# Substitutions in a nanobody against a Planococcus SpoOB domain protein

The target was a SpoOB alpha-helical domain-containing protein from Planococcus, possibly a single domain of it.

Target sequence: MDDRLTVAQSLRHARHDFLNELQMIKLNLDLGRTDRAQALIRTYAEAAMHQSRLSALSMPETEEWLLTAGWRFPELRLVMSCEAKRAPRELDAVLCSWLEAFAENAKEAFSDAWPYPVELHIMEADGRFSLELSGPGDWSSLILDSSQLAIGKACGSDRSKVEIHAQMEG

Starting nanobody, numbered sequentially rather than by an antibody scheme: QVQLVESGGGLVQAEGSLRLSCLVSGDFLKAIELGWYRQAPGKQREFVARISNDGSTDYADSVRGRFTISKDNSKKTLYLQMGSLQPEDTAVYYCRLVWKYSYWGQGTQVTVSS

In silico complex, binder last:
Amino acid sequence: MDDRLTVAQSLRHARHDFLNELQMIKLNLDLGRTDRAQALIRTYAEAAMHQSRLSALSMPETEEWLLTAGWRFPELRLVMSCEAKRAPRELDAVLCSWLEAFAENAKEAFSDAWPYPVELHIMEADGRFSLELSGPGDWSSLILDSSQLAIGKACGSDRSKVEIHAQMEG
Amino acid sequence: QVQLVESGGGLVQAEGSLRLSCLVSGDFLKAIELGWYRQAPGKQREFVARISNDGSTDYADSVRGRFTISKDNSKKTLYLQMGSLQPEDTAVYYCRLVWKYSYWGQGTQVTVSS
């Protein structure tokens, strides 16, 4: 039995998020804060653009995971950006698996600091794909090595970064 | 479909030893991580030990040095060797497999008496 959300659960979450976004825009307009309302619209549009770029990578398992992560792991304030136009599609299942293991381990490690901000950046340049996670704290005890992934780590006492990378064949 | 079945739980005296097994159908060799968790009555489920697919291991501080996680790929079985058991180790122990998402067993009871 896996921990995947049903379609109905995901749609209910998405509706709630959409209504909250509309409420925030309306509140700032009602208060005469037009510049703030415009900034929120740009922020929400930018997030949707990153989700669209993620979909274009054709990594359906990783895409579903990232789209539902905020609902499945509310303890993490996960913020995702995608700048990549290509991805190593053969790594989809392994990358999804690594993200799942990381998120559960982070949930256990950060229970006293909830919600815990994690930034996730997906990038690609010169045939090199990377997915980079960063956030506060020392992640050395929760970061997993894998024989299936190339992983670079930079764990400090105040802030940590993990990069999963792959060279793409074209 | 992945299924996990734990076994080996039971009643044991303090300072005793016990070995838990988790038989996995499906995806054992693919798993990026396998692990053991436990839940005592009235408490949240907590991490005990994990082993990654490259063989590296990690343990909760409360069990480090007393518990050993291992796996047998040919038998598709995950093990937890528990030594120097104390009453606070009493819990239902769950095995977990990660392949795309997490899969959990139904648990096995471990009771440590004084």
């Amino acid at each position: 039995m896996d921990d995947r959300l049903t379609v109905a659960q995901s749609l209910r979450h998405a509706r709630h998020d959409f209504l909250n976004e509309l409420q925030m825009i309306k509140l700032n307009l009602d208060l005469g804060r037009t510049d703030r309302a415009q900034a929120l619209i740009r922020t929400y549009a930018e997030a949707a653009m990153h989700q669209s770029r993620l979909s274009a990578l054709s990594m359906p398992e990783t895409e579903e995971w990232l789209l539902t992560a905020g609902w499945r792991f509310p303890e993490l304030r996960l913020v995702m950006s995608c700048e990549a136009k290509r991805a190593p599609r053969e790594l989809d299942a392994v990358l999804c698996s690594w993200l799942e293991a990381f998120a559960e381990n982070a949930k256990e490690a950060f229970s006293d600091a909830w919600p815990y901000p994690v930034e996730l950046h997906i990038m690609e340049a010169d045939g090199r794909f990377s997915l980079e996670l960063s956030g506060p704290g020392d992640w050395s005890s929760l970061i997993l090595d894998s024989s299936q992934l190339a992983i670079g780590k930079a764990c400090g006492s105040d802030r940590s970064k993990v990069e999963i990378h792959a060279q793409m064949e074209g | 479909q992945v299924q996990l079945v734990e076994s080996g739980g039971g009643l044991v005296q303090a300072e005793g030893s016990l070995r838990l097994s988790c038989l996995v159908s499906g995806d054992f060799l693919k798993a990026i991580e396998l692990g053991w968790y436990r839940q005592a009555p009235g408490k949240q489920r907590e991490f005990v030990a994990r082993i990654s697919n490259d063989g590296s291991t990690d343990y909760a501080d409360s069990v480090r040095g007393r518990f050993t996680i291992s796996k047998d790929n040919s038998k598709k079985t995950l093990y937890l060797q528990m030594g120097s058991l104390q009453p606070e180790d009493t819990a239902v122990y769950y095995c977990r497999l990660v392949w795309k998402y997490s899969y959990w067993g139904q648990g096995t009871q471990v009771t440590v008496s004084s």

All structures and binding changes described here were computed predictions, and none was measured.

## 1. R50V

The first candidate replaced Arg50, in the binder's CDR2, with valine. The arginine had lain against Asn105 on a target helix and formed a hydrogen bond with it.

When R50V was assessed, the binder was predicted to perform far worse than the starting design, which remained the current lead. The valine variant could not be placed reliably on the target. Valine is short and has no polar group, so it probably could neither reach Asn105 nor replace the hydrogen bond.

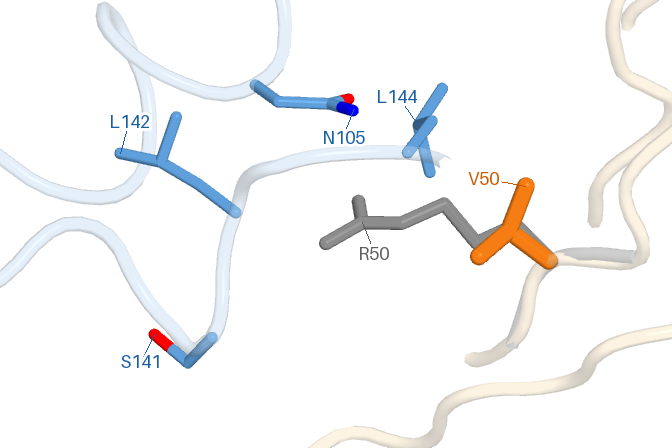
R50V overlaid on the earlier pose near target Asn105 and Leu144, with the old side chain gray, the new one orange and target residues blue. Dashes in these pictures mark polar contacts in a single prediction; some don't hold up in repeat predictions, and the text doesn't count them.

## 2. R96H

Arg96, at the base of the binder's CDR3, rested against the target's Glu104. This candidate put histidine there.

With R96H adopted, the target was expected to be held far more weakly, and the substitution was dropped. No dependable complex emerged. Histidine is shorter than arginine and mostly uncharged at neutral pH, which suggested that the acidic surface around Glu104 preferred a long, positive neighbor.

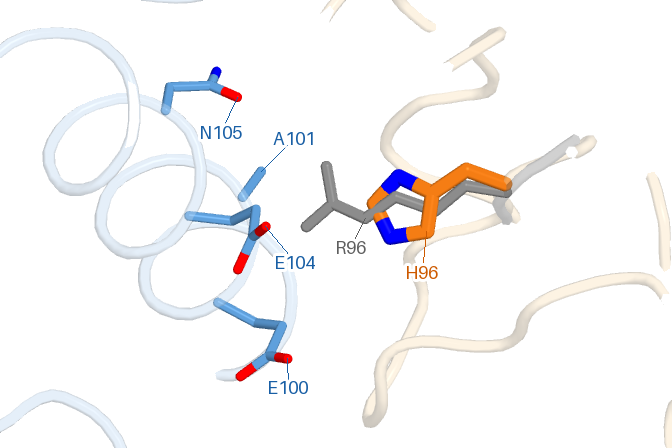
R96H overlaid on the earlier pose beside target Glu100, Ala101, Glu104 and Asn105.

## 3. E33Q

In the binder's CDR1, Glu33 hydrogen-bonded to target Asn105 and leaned on target Leu144. Substituting glutamine preserved its shape while removing its charge.

Computed against the current lead, E33Q was positive for binding, and this candidate took over. Gln33 kept the Leu144 contact but gave up the hydrogen bond to Asn105, so the contacts alone did not explain the gain. One plausible reason was that the site carried many acidic residues, and a neutral amide would approach it more easily than a carboxylate.

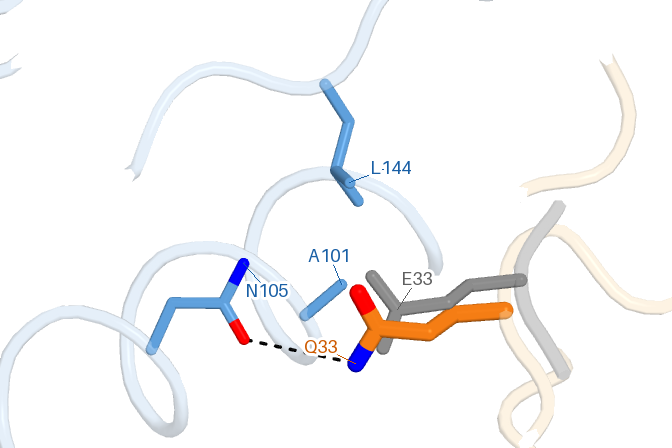
E33Q shown with target Ala101, Asn105 and Leu144.

## 4. Q33Y

The next candidate changed the same binder position to tyrosine. In the current lead, Gln33 sat against target Leu144.

On assessment, the Q33Y binder was predicted to fall far behind, so glutamine stayed. Tyr33 left Leu144, settled against target Ala101 and formed a hydrogen bond with Asn105. Both glutamate and tyrosine had now made that bond and ranked below glutamine, so it seemed a poor guide to success. Neutrality was not sufficient either, and the large, rigid ring may have fitted less well than a slender amide.

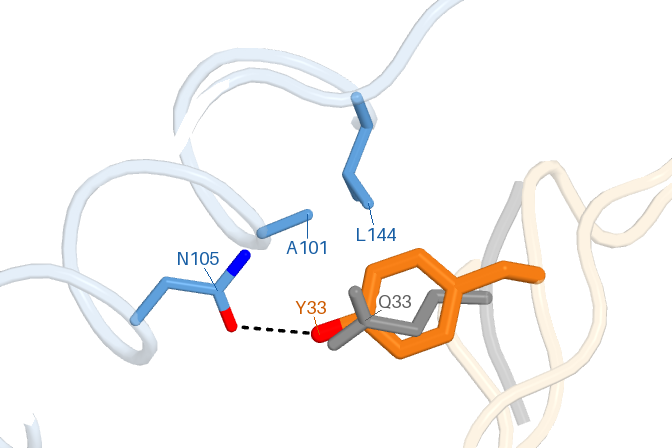
Q33Y shown with target Ala101, Asn105 and Leu144.

## 5. K30G and R96I

This candidate combined K30G in CDR1 with R96I in CDR3. The binder's Lys30 had only grazed target Gln148, while Arg96 lay against Glu104.

Were the pair adopted, the predicted hold on the target would be far weaker, and neither was kept. The binding geometry was too uncertain to read. Placing a hydrophobic isoleucine beside Glu104 was a reasonable suspect, given the result with histidine, but glycine could also have loosened CDR1. The two effects could not be separated.

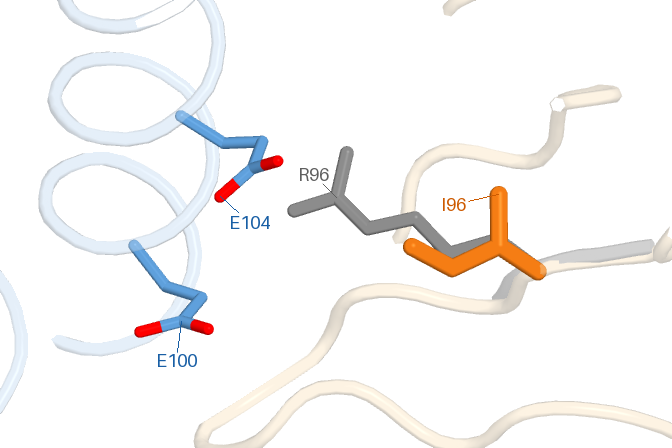
R96I overlaid on the earlier pose beside target Glu100 and Glu104.

## 6. V98K

The binder's Val98, in CDR3, nestled against Ser97, Glu100 and Ala101 along a target helix. It was exchanged for lysine.

The computed outcome of V98K was strongly negative for binding, and the current lead stood. No trustworthy arrangement of the two proteins was found. Although Glu100 offered an opposite charge, valine appeared to fill a close-fitting spot on the helix, where a long side chain would be crowded and its charge costly to bury.

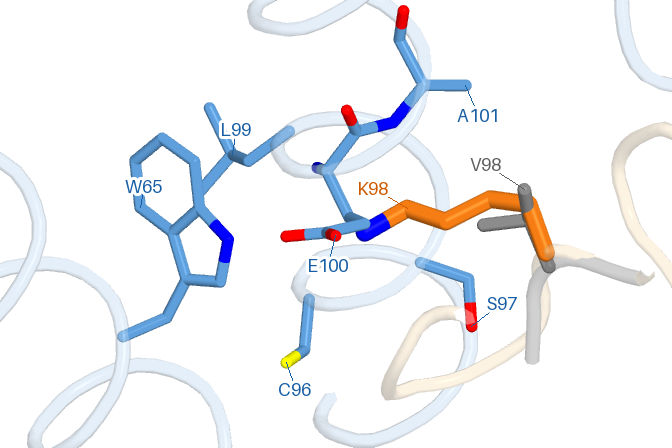
V98K overlaid on the earlier pose among target Trp65, Ser97, Glu100 and Ala101.

## 7. S102F

Ser102, in the binder's CDR3, hydrogen-bonded to target Glu100 through both its side chain and its backbone. Its backbone also paired with that of Asp3, near the target's N-terminus. This candidate substituted phenylalanine.

S102F was predicted to leave the binder performing far below the current lead and was set aside. Its position on the target could not be resolved. Phenylalanine removed the hydroxyl that engaged Glu100, and its bulk probably also disturbed the close approach that backbone hydrogen bonds require.

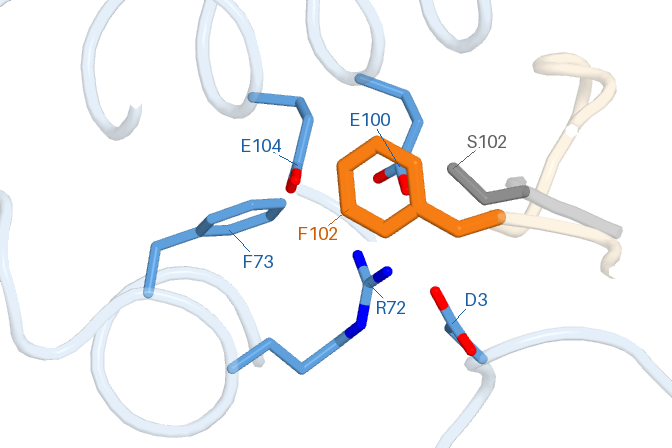
S102F overlaid on the earlier pose near target Asp3, Arg72, Phe73, Glu100 and Glu104.

## 8. S102Y

Tyrosine was tried next in place of the binder's Ser102, the residue that linked target Asp3 and Glu100. Like serine, it carries a hydroxyl.

Adopting S102Y was expected to weaken the grip on the target greatly, so serine was retained. Again there was no credible model of the complex. Tyrosine holds its hydroxyl at the far end of a ring, well away from where serine puts it. The position therefore seemed to need a small side chain with its polar group close to the backbone.

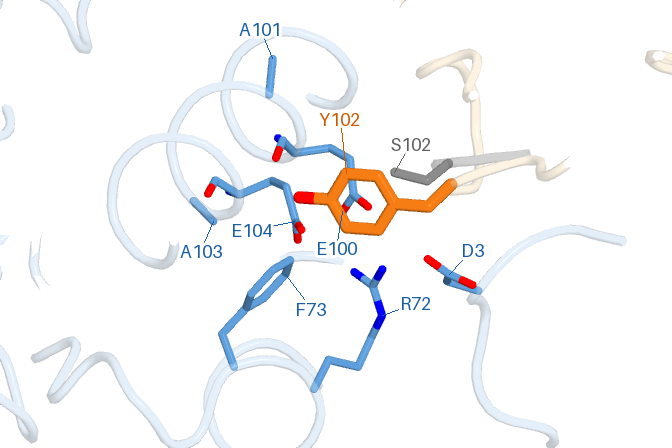
S102Y overlaid on the earlier pose near target Asp3, Arg72, Phe73, Glu100 and Glu104.

## 9. K100W

The binder's Lys100, in CDR3, formed a salt bridge with target Glu61, lay against Ala93 and hydrogen-bonded to Ser97 through its backbone. It also sat near the like charge of target Arg4. This candidate replaced it with tryptophan.

Set against the current lead, K100W computed as a large loss for binding and was discarded. The variant found no well-defined binding mode. Any relief from repulsion by Arg4 was probably outweighed by losing the salt bridge and forcing a broad ring into space suited to a flexible chain.

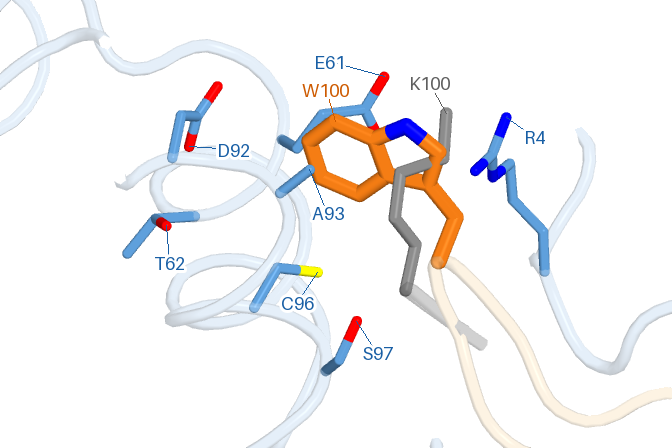
K100W overlaid on the earlier pose near target Arg4, Glu61, Ala93 and Ser97.

## 10. Y101N

Tyr101, also in the binder's CDR3, fitted against target Arg4, Trp65 and Arg72 and hydrogen-bonded to the backbone of Trp65. It was changed to asparagine.

The assessment predicted a binder far inferior to the current lead, and Y101N went no further. The modelled complex was too unreliable to give new contacts. An aromatic ring offers a broad face to tryptophan and arginine side chains, and asparagine was likely too small to supply that surface or reach the Trp65 backbone.

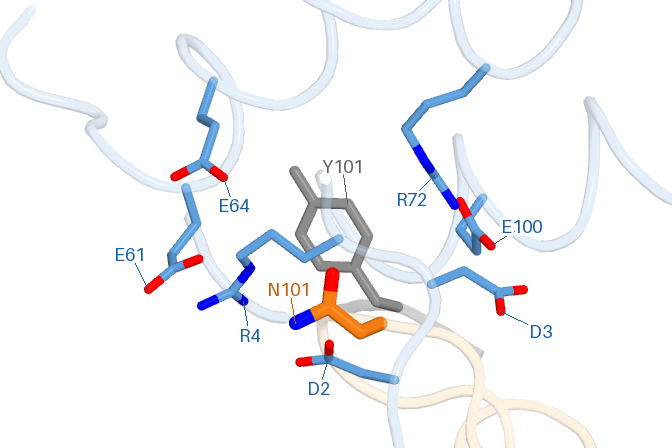
Y101N overlaid on the earlier pose near target Arg4, Glu61, Glu64 and Arg72.

## 11. S102R

This candidate returned to the binder's Ser102, with its hydrogen bonds to target Asp3 and Glu100, and substituted arginine.

With S102R in place, the target was predicted to be bound far less tightly, and the current lead was unchanged. Yet Arg102 formed salt bridges with target Asp3, Glu100 and Glu104 and touched Phe73. Elsewhere, binder Arg96 gained a salt bridge and Tyr37 a hydrogen bond to Glu104, while Tyr101 gained a hydrogen bond to Glu64.

The costs were less conspicuous. Arg102 approached the positive charges of target Arg72 and Lys107, and the backbone pairing with Asp3 disappeared. Binder Tyr101 came off Trp65, and binder Trp104 lost its hydrogen bond to Asp3. As with the aromatic substitutions, a large side chain seemed to upset the seating of CDR3, and added salt bridges did not compensate.

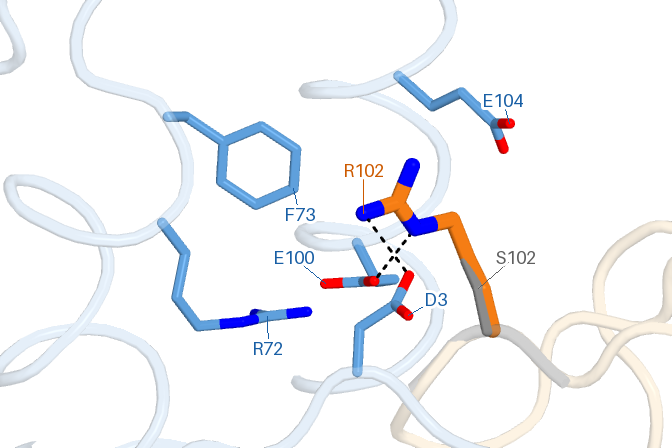
S102R shown with target Asp3, Arg72, Phe73, Glu100 and Glu104.

## 12. N53D

In the current lead, Asn53 of the binder's CDR2 only brushed the target loop running from Asp145 to Gln148. This candidate substituted aspartate.

The computed effect of N53D was favorable for binding, and it became the current lead, carrying E33Q with it. Asp53 settled against Ser146 and hydrogen-bonded to Ser146, Gln148 and the backbone of Ser147. A carboxylate is a strong hydrogen-bond acceptor, and this stretch of loop offered donors within its reach. That local match apparently mattered more than the nearby negative charge of Asp145.

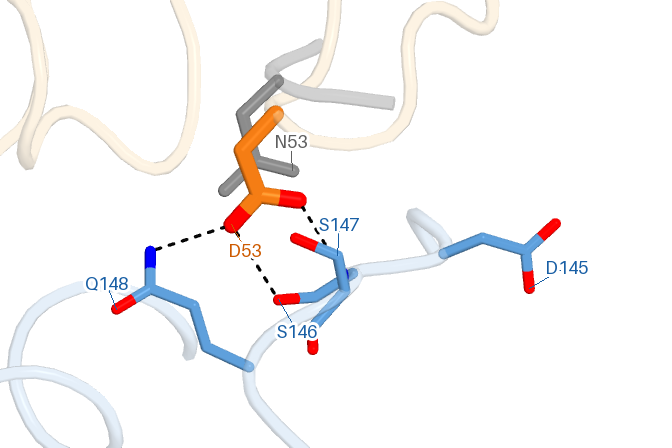
N53D shown with target Asp145, Ser146, Ser147 and Gln148.

## 13. K30I

The binder's Lys30, in CDR1, now hydrogen-bonded to target Gln148 through its backbone. It was replaced with isoleucine.

Once assessed, the K30I binder was predicted to trail the current lead by a wide margin, so lysine remained. No convincing pose was obtained. The contacts did not readily explain this, since isoleucine could in principle make the same backbone bond. A branched, hydrophobic residue may have altered the shape of CDR1 or suited this polar setting poorly.

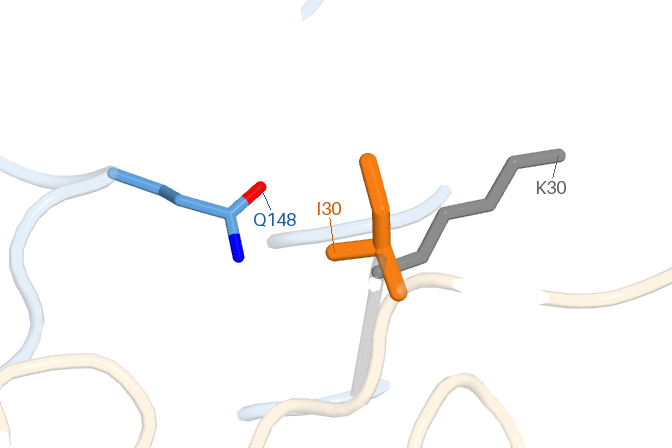
K30I overlaid on the earlier pose beside target Gln148.

## 14. R50D

By this stage the binder's Arg50 formed a salt bridge with target Glu108 in addition to its contacts with Asn105. This candidate reversed its charge with aspartate.

Had R50D been adopted, the expected hold on the target would have been far weaker, so it was left out. The complex could not be modelled with any certainty. Aspartate would turn attraction to Glu108 into repulsion. Since neutral valine had also fared badly, the likely requirement was arginine's reach, charge and hydrogen bonding.

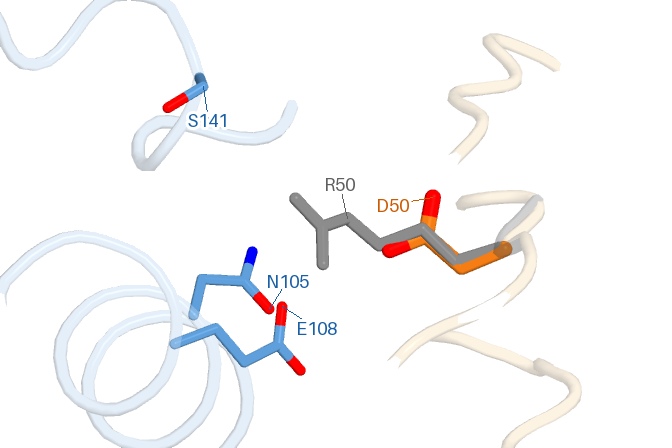
R50D overlaid on the earlier pose near target Asn105, Glu108 and Ser141.

## 15. D54G and Y103K

This candidate paired D54G in CDR2 with Y103K in CDR3. The binder's Asp54 had pressed against target Asp145 and Ser147, placing like charges close together, while Tyr103 rested on target Asp2.

Computed together, the substitutions were positive for binding, and both entered the current lead. Gly54 only skimmed the target loop, and Lys103 made little contact with Met1 and Asp2. The new interactions came from neighbors: binder Ser52 and Ser56 hydrogen-bonded to Asp145, and Ser56 also lay against Ile143.

Removing Asp54 may have relieved repulsion and let CDR2 settle closer, while Lys103 may have complemented the acidic N-terminus from a distance. Neither substitution was tested alone, so neither could be credited individually.

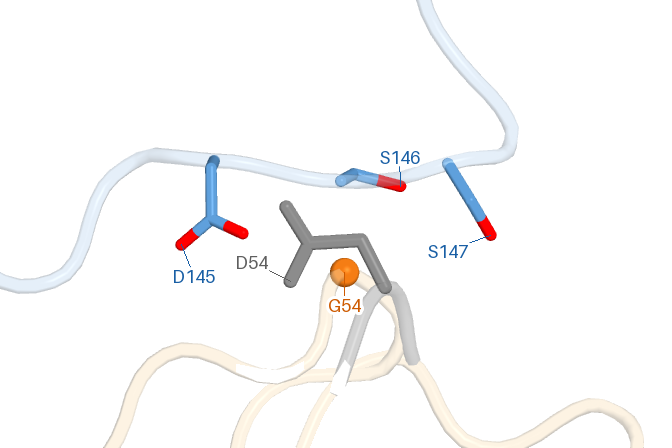
D54G shown with target Asp145, Ser146 and Ser147.

## The resulting design and what the target favored

The best design carried E33Q, N53D, D54G and Y103K. It was predicted to bind far better than the starting nanobody, with a confidently modelled interface.

Final sequence: QVQLVESGGGLVQAEGSLRLSCLVSGDFLKAIQLGWYRQAPGKQREFVARISDGGSTDYADSVRGRFTISKDNSKKTLYLQMGSLQPEDTAVYYCRLVWKYSKWGQGTQVTVSS

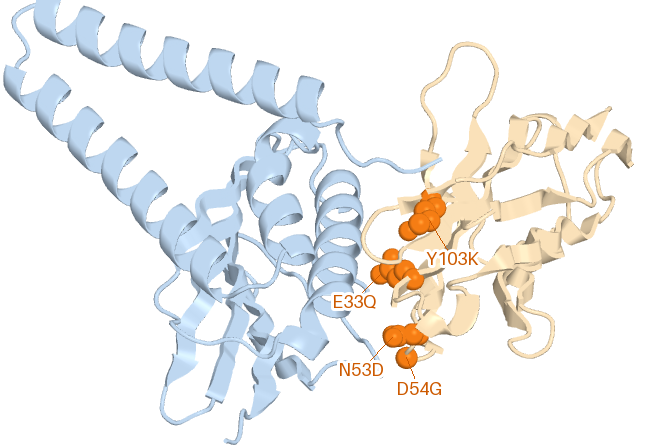
The final complex, with the target pale blue, the binder pale orange and the side chains that differ from the start as orange spheres.

The predictions favored preserving the binder's CDR3 core. That meant compact Val98 against the target helix, positive Lys100 reaching Glu61, aromatic Tyr101 against Trp65 and Arg72, and small, polar Ser102 between Asp3 and Glu100. They also favored long, positive side chains at binder positions 50 and 96, facing Glu108 and Glu104, and keeping Lys30. Binder Ile32, Tyr37, Phe47, Trp99 and Trp104 contributed contacts too, but were never varied.

The predicted gains involved the side facing the target loop from Ile143 to Gln148. There the favored binder had a slim, neutral amide at position 33, which finished against Ala101 and hydrogen-bonded to the Ile143 backbone, and a carboxylate at 53 to accept hydrogen bonds. Glycine at 54 was favored in combination with lysine at 103, leaving the binder's serines to engage Asp145.

The predictions argued against large side chains at binder positions 98 and 102, a ring at 33 or 100, and shortening the residues at 50, 96 or 101. Charge appeared to help only where it suited its immediate neighbors, and extra salt bridges were no advantage when they came at the expense of the existing fit.